# Fitting a nanobody to ribosome hibernation promoting factor

The target was ribosome hibernation promoting factor from Candidatus Cloacimonadota, possibly a single domain of it.

Target sequence: MQITITARHFELTDPIKEYAEGAIRGLKKYFDHIIIAEMILQVEKNRNIAELNLRVKKLTLVAKARENDMYTAIDSVVRKMERQIKRKIGKMKNHHSNGKVALKKLDSVEFETPNIIRKSLKPVELDLDNAIDAISKSQDDFFIFKNVGADNVTMVKKIKDGFEVIEIQ

The site was largely helical, mixing aromatic and charged side chains with small glycine and alanine residues, and took in some loop and strand. The binder was a 117-residue nanobody, numbered sequentially along its chain.

Starting design: DVQLVESGGGVVQPGGSLRLSCVASGYTYNLYITGWYRQAPGKEREKVAHILRNGYTEYADSAKGRFTISRDESKNTVYLQMNSLRPEDTAAYYCRAFHSSLDRWYWGQGTLVTVSS

A model of the two together, with the target as the first chain:
């Protein structure tokens, strides 16, 4: 399992990182098929926000918590994720409520939920000509930017015979 | 402040068992990480195990399968049950805890474990 801890708008101290990583590793006793775990920690006003994204095969599980303290936010988000995992196992009609048996049966469990991948981006300020140049050199099928000429958010998308420009008003 | 007091060390034969205790006193509500470290003569202090406030535990490879960390919240005590002891487990064992509100690590005074015939 690959674990990533990202802190936004505050310093990620060693104790916070150690606590977050340990809390995520605790989920392995319920669910040994976790490939990627990303926890995003941020401070907003007087709220501490923890978001946990787990990649399991083709599924992404997401939980979010707001608390008055970052350690409590980490506890909350991991507990919410644990409940989501247990519900998914329970829907597969597991005949054993013992956690040991449930972990063994996860190898045969199929998850039938949509694969949702979430991304965050910070739009770069460009004019349209430079945005077209950027997408032409990219492996991506579309590019979102702050269009300085139109003073809006614009998407340029590759199409068969050129580009499609969509302006978000 | 927080004070950590270790106990339960002693002399034991190879294959024996000991249970170490770490009692916390003072402002103990916000102890979010509590663990055991050890230092053999001439060596650096190394982590043995820790327990998080939410109950999750981690062990050094040298301790896995032989040592168990646990907590009794009613007594503000963290235990290290050491089984199948070996001469290389001979060290001073220290309790360490992180107080989240004080943003500070605290150490105990240590308790000596000797494994020999």
């Amino acid at each position: 399992m690959q674990i990533t801890i990202t802190a936004r708008h505050f310093e990620l101290t060693d104790p916070i990182k150690e606590y977050a990583e340990g809390a995520i590793r605790g989920l392995k006793k319920y669910f040994d098929h976790i490939i990627i775990a990303e926890m995003i920690l941020q401070v907003e006003k007087n709220r501490n926000i923890a978001e946990l994204n787990l990649r399991v095969k083709k599924l992404t599980l997401v939980a979010k918590a707001r608390e008055n303290d970052m350690y409590t936010a980490i506890d909350s988000v991991v507990r919410k994720m644990e409940r989501q995992i247990k519900r998914k196992i329970g829907k597969m009609k597991n005949h054993h409520s013992n956690g040991k048996v449930a972990l063994k049966k996860l190898d045969s469990v199929e998850f039938e939920t949509p694969n949702i991948i979430r991304k965050s981006l910070k739009p770069v300020e460009l004019d349209l000509d430079n945005a077209i140049d950027a997408i032409s050199k990219s492996q991506d099928d579309f590019f979102i930017f702050k269009n300085v000429g139109a003073d809006n958010v614009t998407m340029v998308k590759k199409i068969k015979d050129g580009f499609e420009v969509i302006e978000i008003q | 402040d927080v004070q950590l007091v270790e106990s339960g060390g002693g002399v034991v034969q190879p294959g024996g068992s000991l249970r170490l205790s770490c009692v916390a006193s003072g402002y103990t509500y916000n102890l979010y990480i509590t663990g055991w470290y050890r230092q053999a003569p001439g060596k650096e202090r190394e982590k043995v195990a820790h327990i998080l406030r939410n109950g999750y535990t981690e062990y050094a490879d040298s301790a896995k399968g032989r040592f168990t960390i646990s907590r009794d919240e009613s007594k503000n005590t963290v235990y290290l049950q050491m089984n199948s002891l070996r001469p290389e487990d001979t060290a001073a064992y220290y309790c360490r805890a992180f107080h989240s509100s004080l943003d500070r690590w605290y150490w105990g005074q240590g308790t000596l474990v000797t494994v020999s015939s």

All structures and effects here came from computation, with no experimental measurement. The starting design, which had no reliable docked pose, served as the first lead.

## CDR2 and CDR1

The first trial was L52->F/E58->L, in CDR2, where neither original residue had assignable contacts. The variant behaved as a weaker binder in the prediction. It still lacked a reliable pose, so no structural explanation was available.

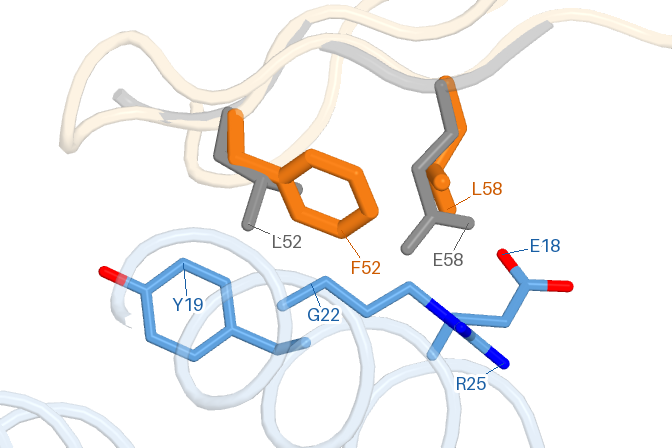
L52->F/E58->L near target E18, Y19, G22 and R25, with the old binder overlaid on the new pose; old side chains are gray, new ones orange and target residues blue. Only one of the repeated predictions is pictured each time, with dashes for its possible hydrogen bonds; the text goes by what most predictions agree on, which may be fewer bonds.

Next came Y29->T/Y32->R, replacing two CDR1 tyrosines whose contacts were likewise unknown. With these in place, predicted binding rose, and the variant became the current lead. A pose emerged in which R32 lay against target Y19 and Y71 and formed a salt bridge with target D69, while T29 made no lasting contact. Arginine plausibly suited an aromatic patch with an acid beside it, although the trial did not separate the substitutions.

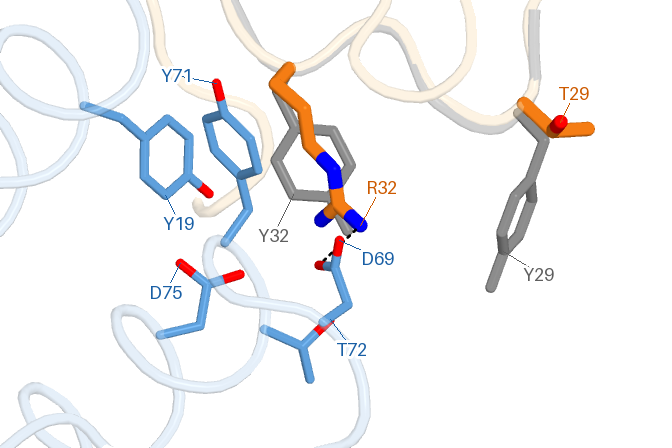
Y32->R/Y29->T with target Y19, D69, Y71, T72 and D75.

## Around the target's P15 and Y19

R32->Y/W105->Y changed that arginine and a CDR3 tryptophan resting on target P15. The pair left predicted affinity about level, and the current lead stayed. Y32 kept the aromatic contacts without the salt bridge. In a shifted pose, binder H50 lost its hold on target E18, which instead gained a hydrogen bond from Y105 and a salt bridge from binder R96. Gains and losses may have cancelled.

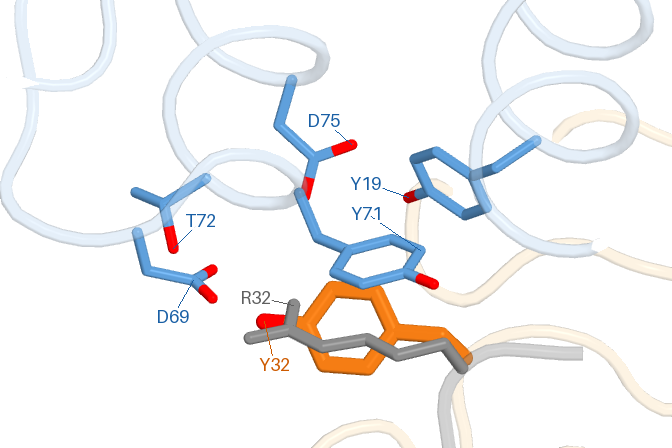
R32->Y with target Y19, D69, Y71, T72 and D75.

R53->A/W105->Y combined the same replacement over target P15 with shortening a CDR2 arginine that only grazed target Y19. This variant was predicted to be an improved binder and became the current lead. A53 still grazed that tyrosine, and Y105 stayed on the proline. The pose shifted, bringing binder E58 against target R25 and binder R96 into a salt bridge with target E18. Gaining that bridge while retaining R32 may have helped.

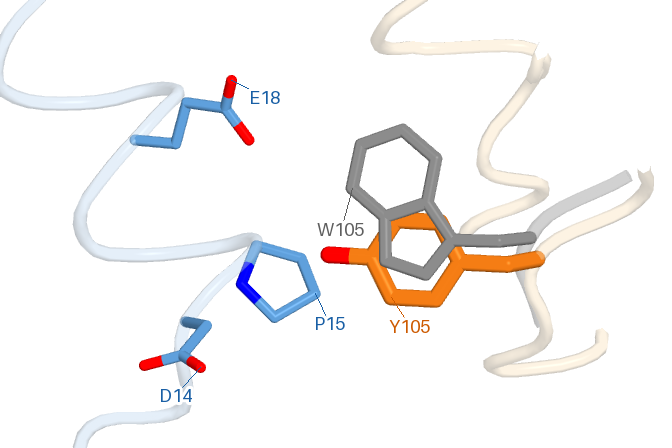
W105->Y with target D14, P15 and E18.

## The helical face and its acidic residues

In Y56->D/R96->D, aspartates replaced the CDR2 tyrosine lying on target G26 and the CDR3 arginine paired with target E18. Predicted binding fell sharply, and no reliable pose remained. Likely causes were the loss of a ring over the glycine and a negative charge facing the glutamate.

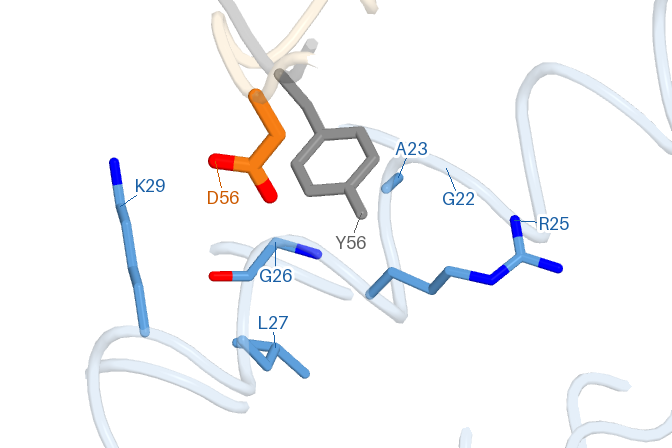
Y56->D overlaid on the earlier pose, with target G22, R25, G26 and K29.

R32->F/F98->M altered both sides of target Y71. R32 touched it alongside target Y19, D69 and, by a hydrogen bond, T72; F98 in CDR3 touched it and target P15. The substitutions severely compromised predicted affinity, leaving the pose unresolved. Phenylalanine could not supply arginine's polar bonds, but tyrosine had been tolerated there, so losing the F98 ring may also have mattered.

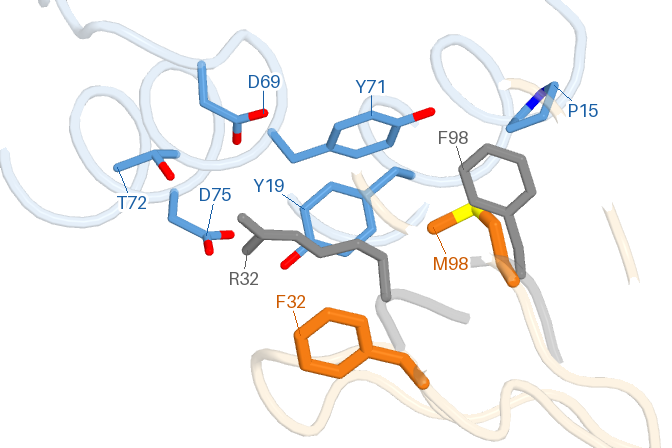
R32->F/F98->M overlaid on the earlier pose, with target P15, Y19, D69 and Y71.

R96->N/S100->T changed the partner of target E18 and a CDR3 serine touching target Y71. The variant was modelled as a much poorer binder. T100 kept its contact, but N96 found no stable partner, and binder R32 lost its bridge to target D69. Losing both charge pairs probably accounted for much of the decline.

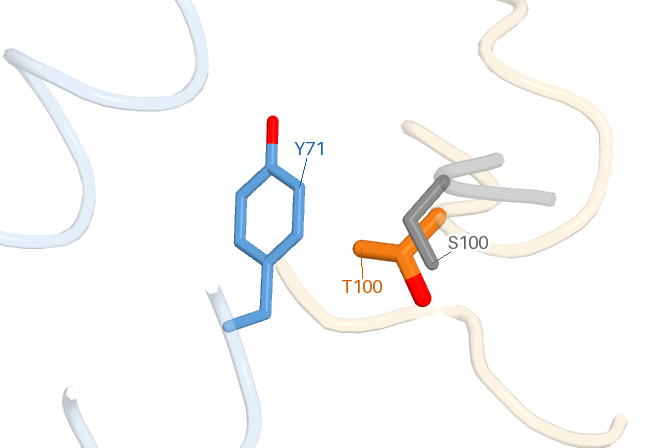
S100->T with target Y71.

R32->G/A53->V removed the side chain spanning target Y19, Y71, D69 and T72, and enlarged the alanine skimming target Y19. Predicted binding dropped steeply, with no dependable pose. Glycine offered neither packing nor charge, a plausible cause, though valine's share was unknown.

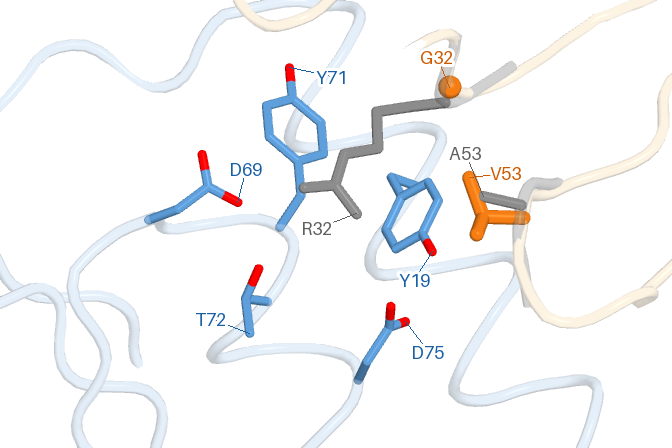
R32->G/A53->V overlaid on the earlier pose, with target Y19, D69, Y71 and T72.

## Contacts along the target's first helix

Y56->Q/Y105->H replaced the tyrosines on target G26 and P15. The pair greatly reduced predicted affinity, and the binder could no longer be placed reliably. Glycine and proline offer surfaces that broad rings cover well, and the smaller, more polar replacements may have covered them poorly.

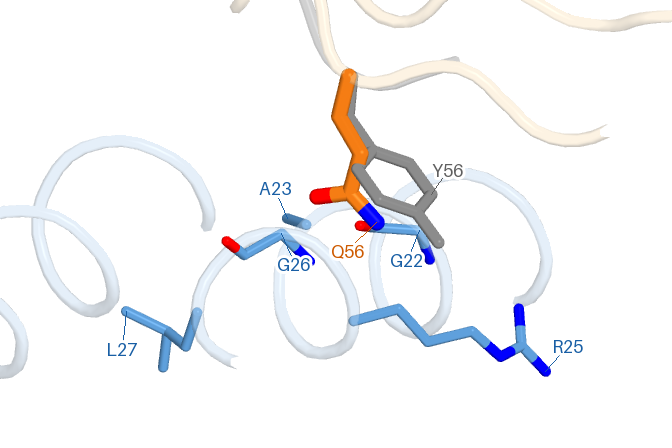
Y56->Q overlaid on the earlier pose, with target G22, A23, R25 and G26.

Y56->T/Y105->L put branched side chains at those same two contacts. This variant behaved as a far weaker binder in the model, again without a settled pose. Hydrophobic character alone apparently could not replace a tyrosine at one or both positions.

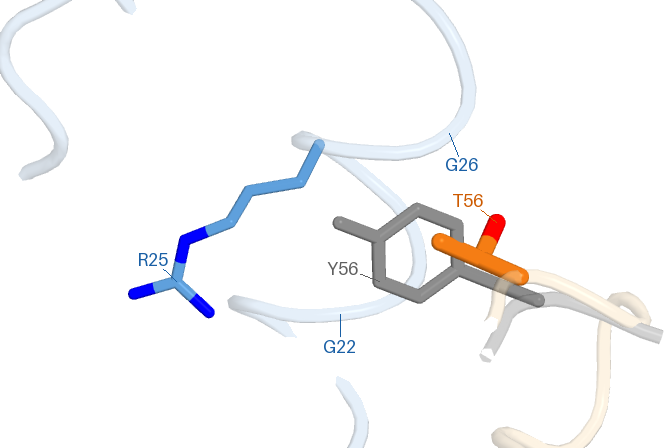
Y56->T overlaid on the earlier pose, with target G22, R25 and G26.

R32->E/I33->L reversed the charge paired with target D69 and reshaped the CDR1 isoleucine lying on target E18 and Y19. With both in place, predicted binding fell. L33 kept those contacts, E32 still lay against target Y19 and Y71, and binder A53 settled onto target Y19. However, E32 now placed a negative charge near target D69, making repulsion the likeliest explanation.

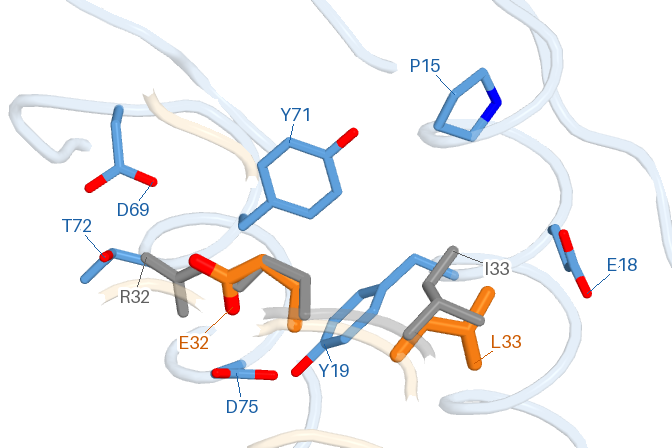
R32->E/I33->L with target E18, Y19, D69 and Y71.

I33->T/L52->M changed that isoleucine and the CDR2 leucine resting on target Y19, G22 and A23. The substitutions cut predicted affinity drastically and left no trustworthy pose. A smaller, polar threonine and a flexible methionine may have loosened the hydrophobic fit around the target tyrosine.

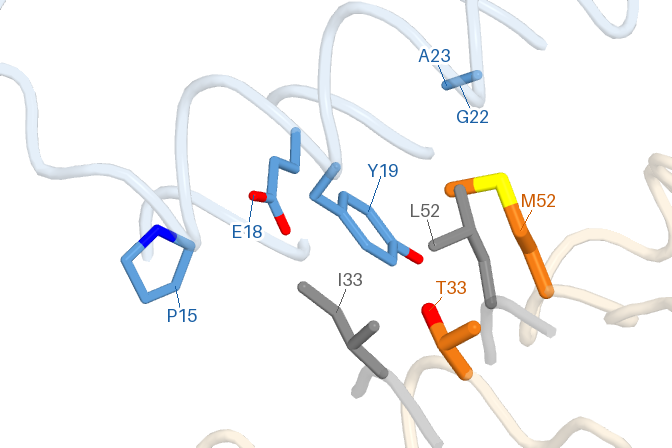
L52->M/I33->T with target E18, Y19, G22 and A23.

F98->I/Y105->R replaced both rings on target P15, the first of which also touched target Y71. The variant was predicted to bind far less well and had no clear pose. Together with the earlier changes at these positions, this suggested that the proline favored aromatic neighbors.

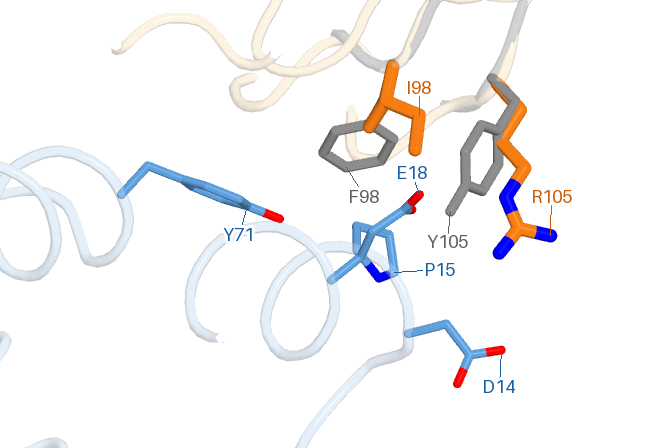
Y105->R/F98->I overlaid on the earlier pose, with target D14, P15, E18 and Y71.

Y56->F/R96->V removed the hydroxyl from the ring on target G26 and the charge paired with target E18. Predicted binding declined. F56 lay across target G22, R25 and G26, whereas V96 made no persistent contact. The missing salt bridge was the likelier cost, and keeping the ring may have helped preserve a pose.

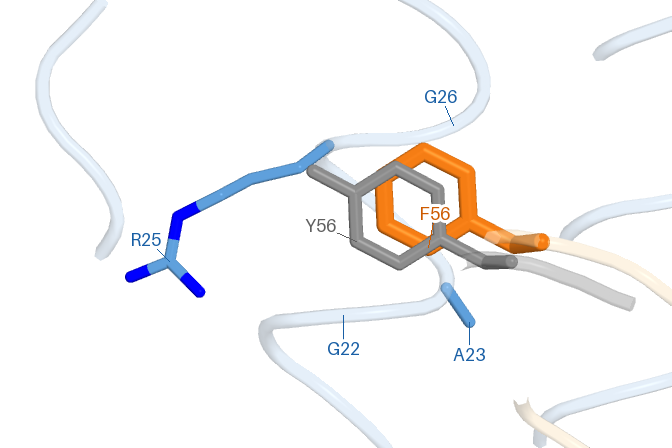
Y56->F with target G22, A23, R25 and G26.

## The edges of the interface

L31->I/L102->F changed leucines in CDR1 and CDR3, neither in regular contact with the target. The pair boosted predicted affinity and became the current lead. I31 remained uninvolved, and F102 only brushed target A134 and F143. Elsewhere, binder Y27 met target F143 and binder N54 formed a backbone hydrogen bond with target Y19, although binder R32 came near the like-charged target K119. The benefit may have been indirect, through a broader interface.

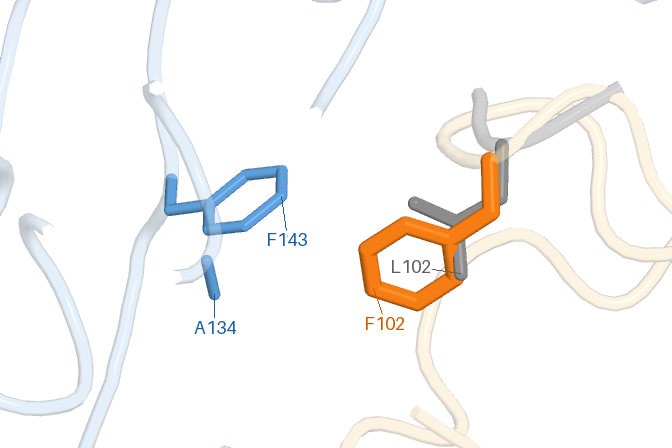
L102->F with target A134 and F143, the old binder overlaid on the new pose.

A53->Y/H99->N changed the alanine that by then rested on target Y19 and a CDR3 histidine with no lasting contact. The variant behaved as an improved binder in the prediction and became the current lead. Y53 lay against target Y19, and N99 had no regular partner. Backbone hydrogen bonds from binder S100 to target Q139 and from binder S101 to target S138 disappeared. Added aromatic packing may have outweighed them, but neither substitution was tested alone.

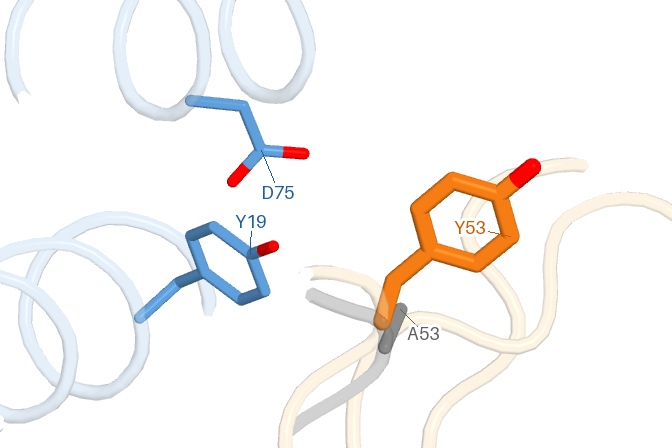
A53->Y with target Y19 and D75.

## The whole interface

That variant was the best overall, carrying Y29->T/L31->I/Y32->R/R53->Y/H99->N/L102->F/W105->Y. It was predicted to bind far better than the start, with moderate confidence in the modelled interface.

Final design: DVQLVESGGGVVQPGGSLRLSCVASGYTTNIRITGWYRQAPGKEREKVAHILYNGYTEYADSAKGRFTISRDESKNTVYLQMNSLRPEDTAAYYCRAFNSSFDRYYWGQGTLVTVSS

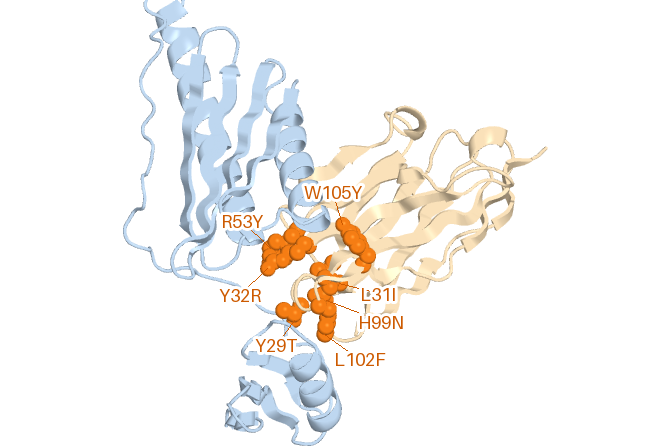
The final complex, with the target pale blue, the binder pale orange and side chains that differ from the start as orange spheres.

Because substitutions came in pairs, single-position preferences remained inferences. The predictions favored arginines at binder positions 32 and 96, paired with target D69 and E18. They also favored aromatic rings: binder F98 and Y105 on target P15, Y53 on target Y19, and Y56 over target G26, where it finally also reached target A23, Y30 and V78 and hydrogen-bonded to target E82.

Binder I33 and L52 supplied hydrophobic packing around target Y19. At the edges, binder E58 paired with target R25, while binder Y27, S101 and F102 engaged the target between A134 and F143.

The predictions argued against acids at binder positions 32 and 96, a neutral residue at 96, removing the side chain at 32, loosening the packing at 33 and 52, and giving up the six-membered rings at 56, 98 and 105.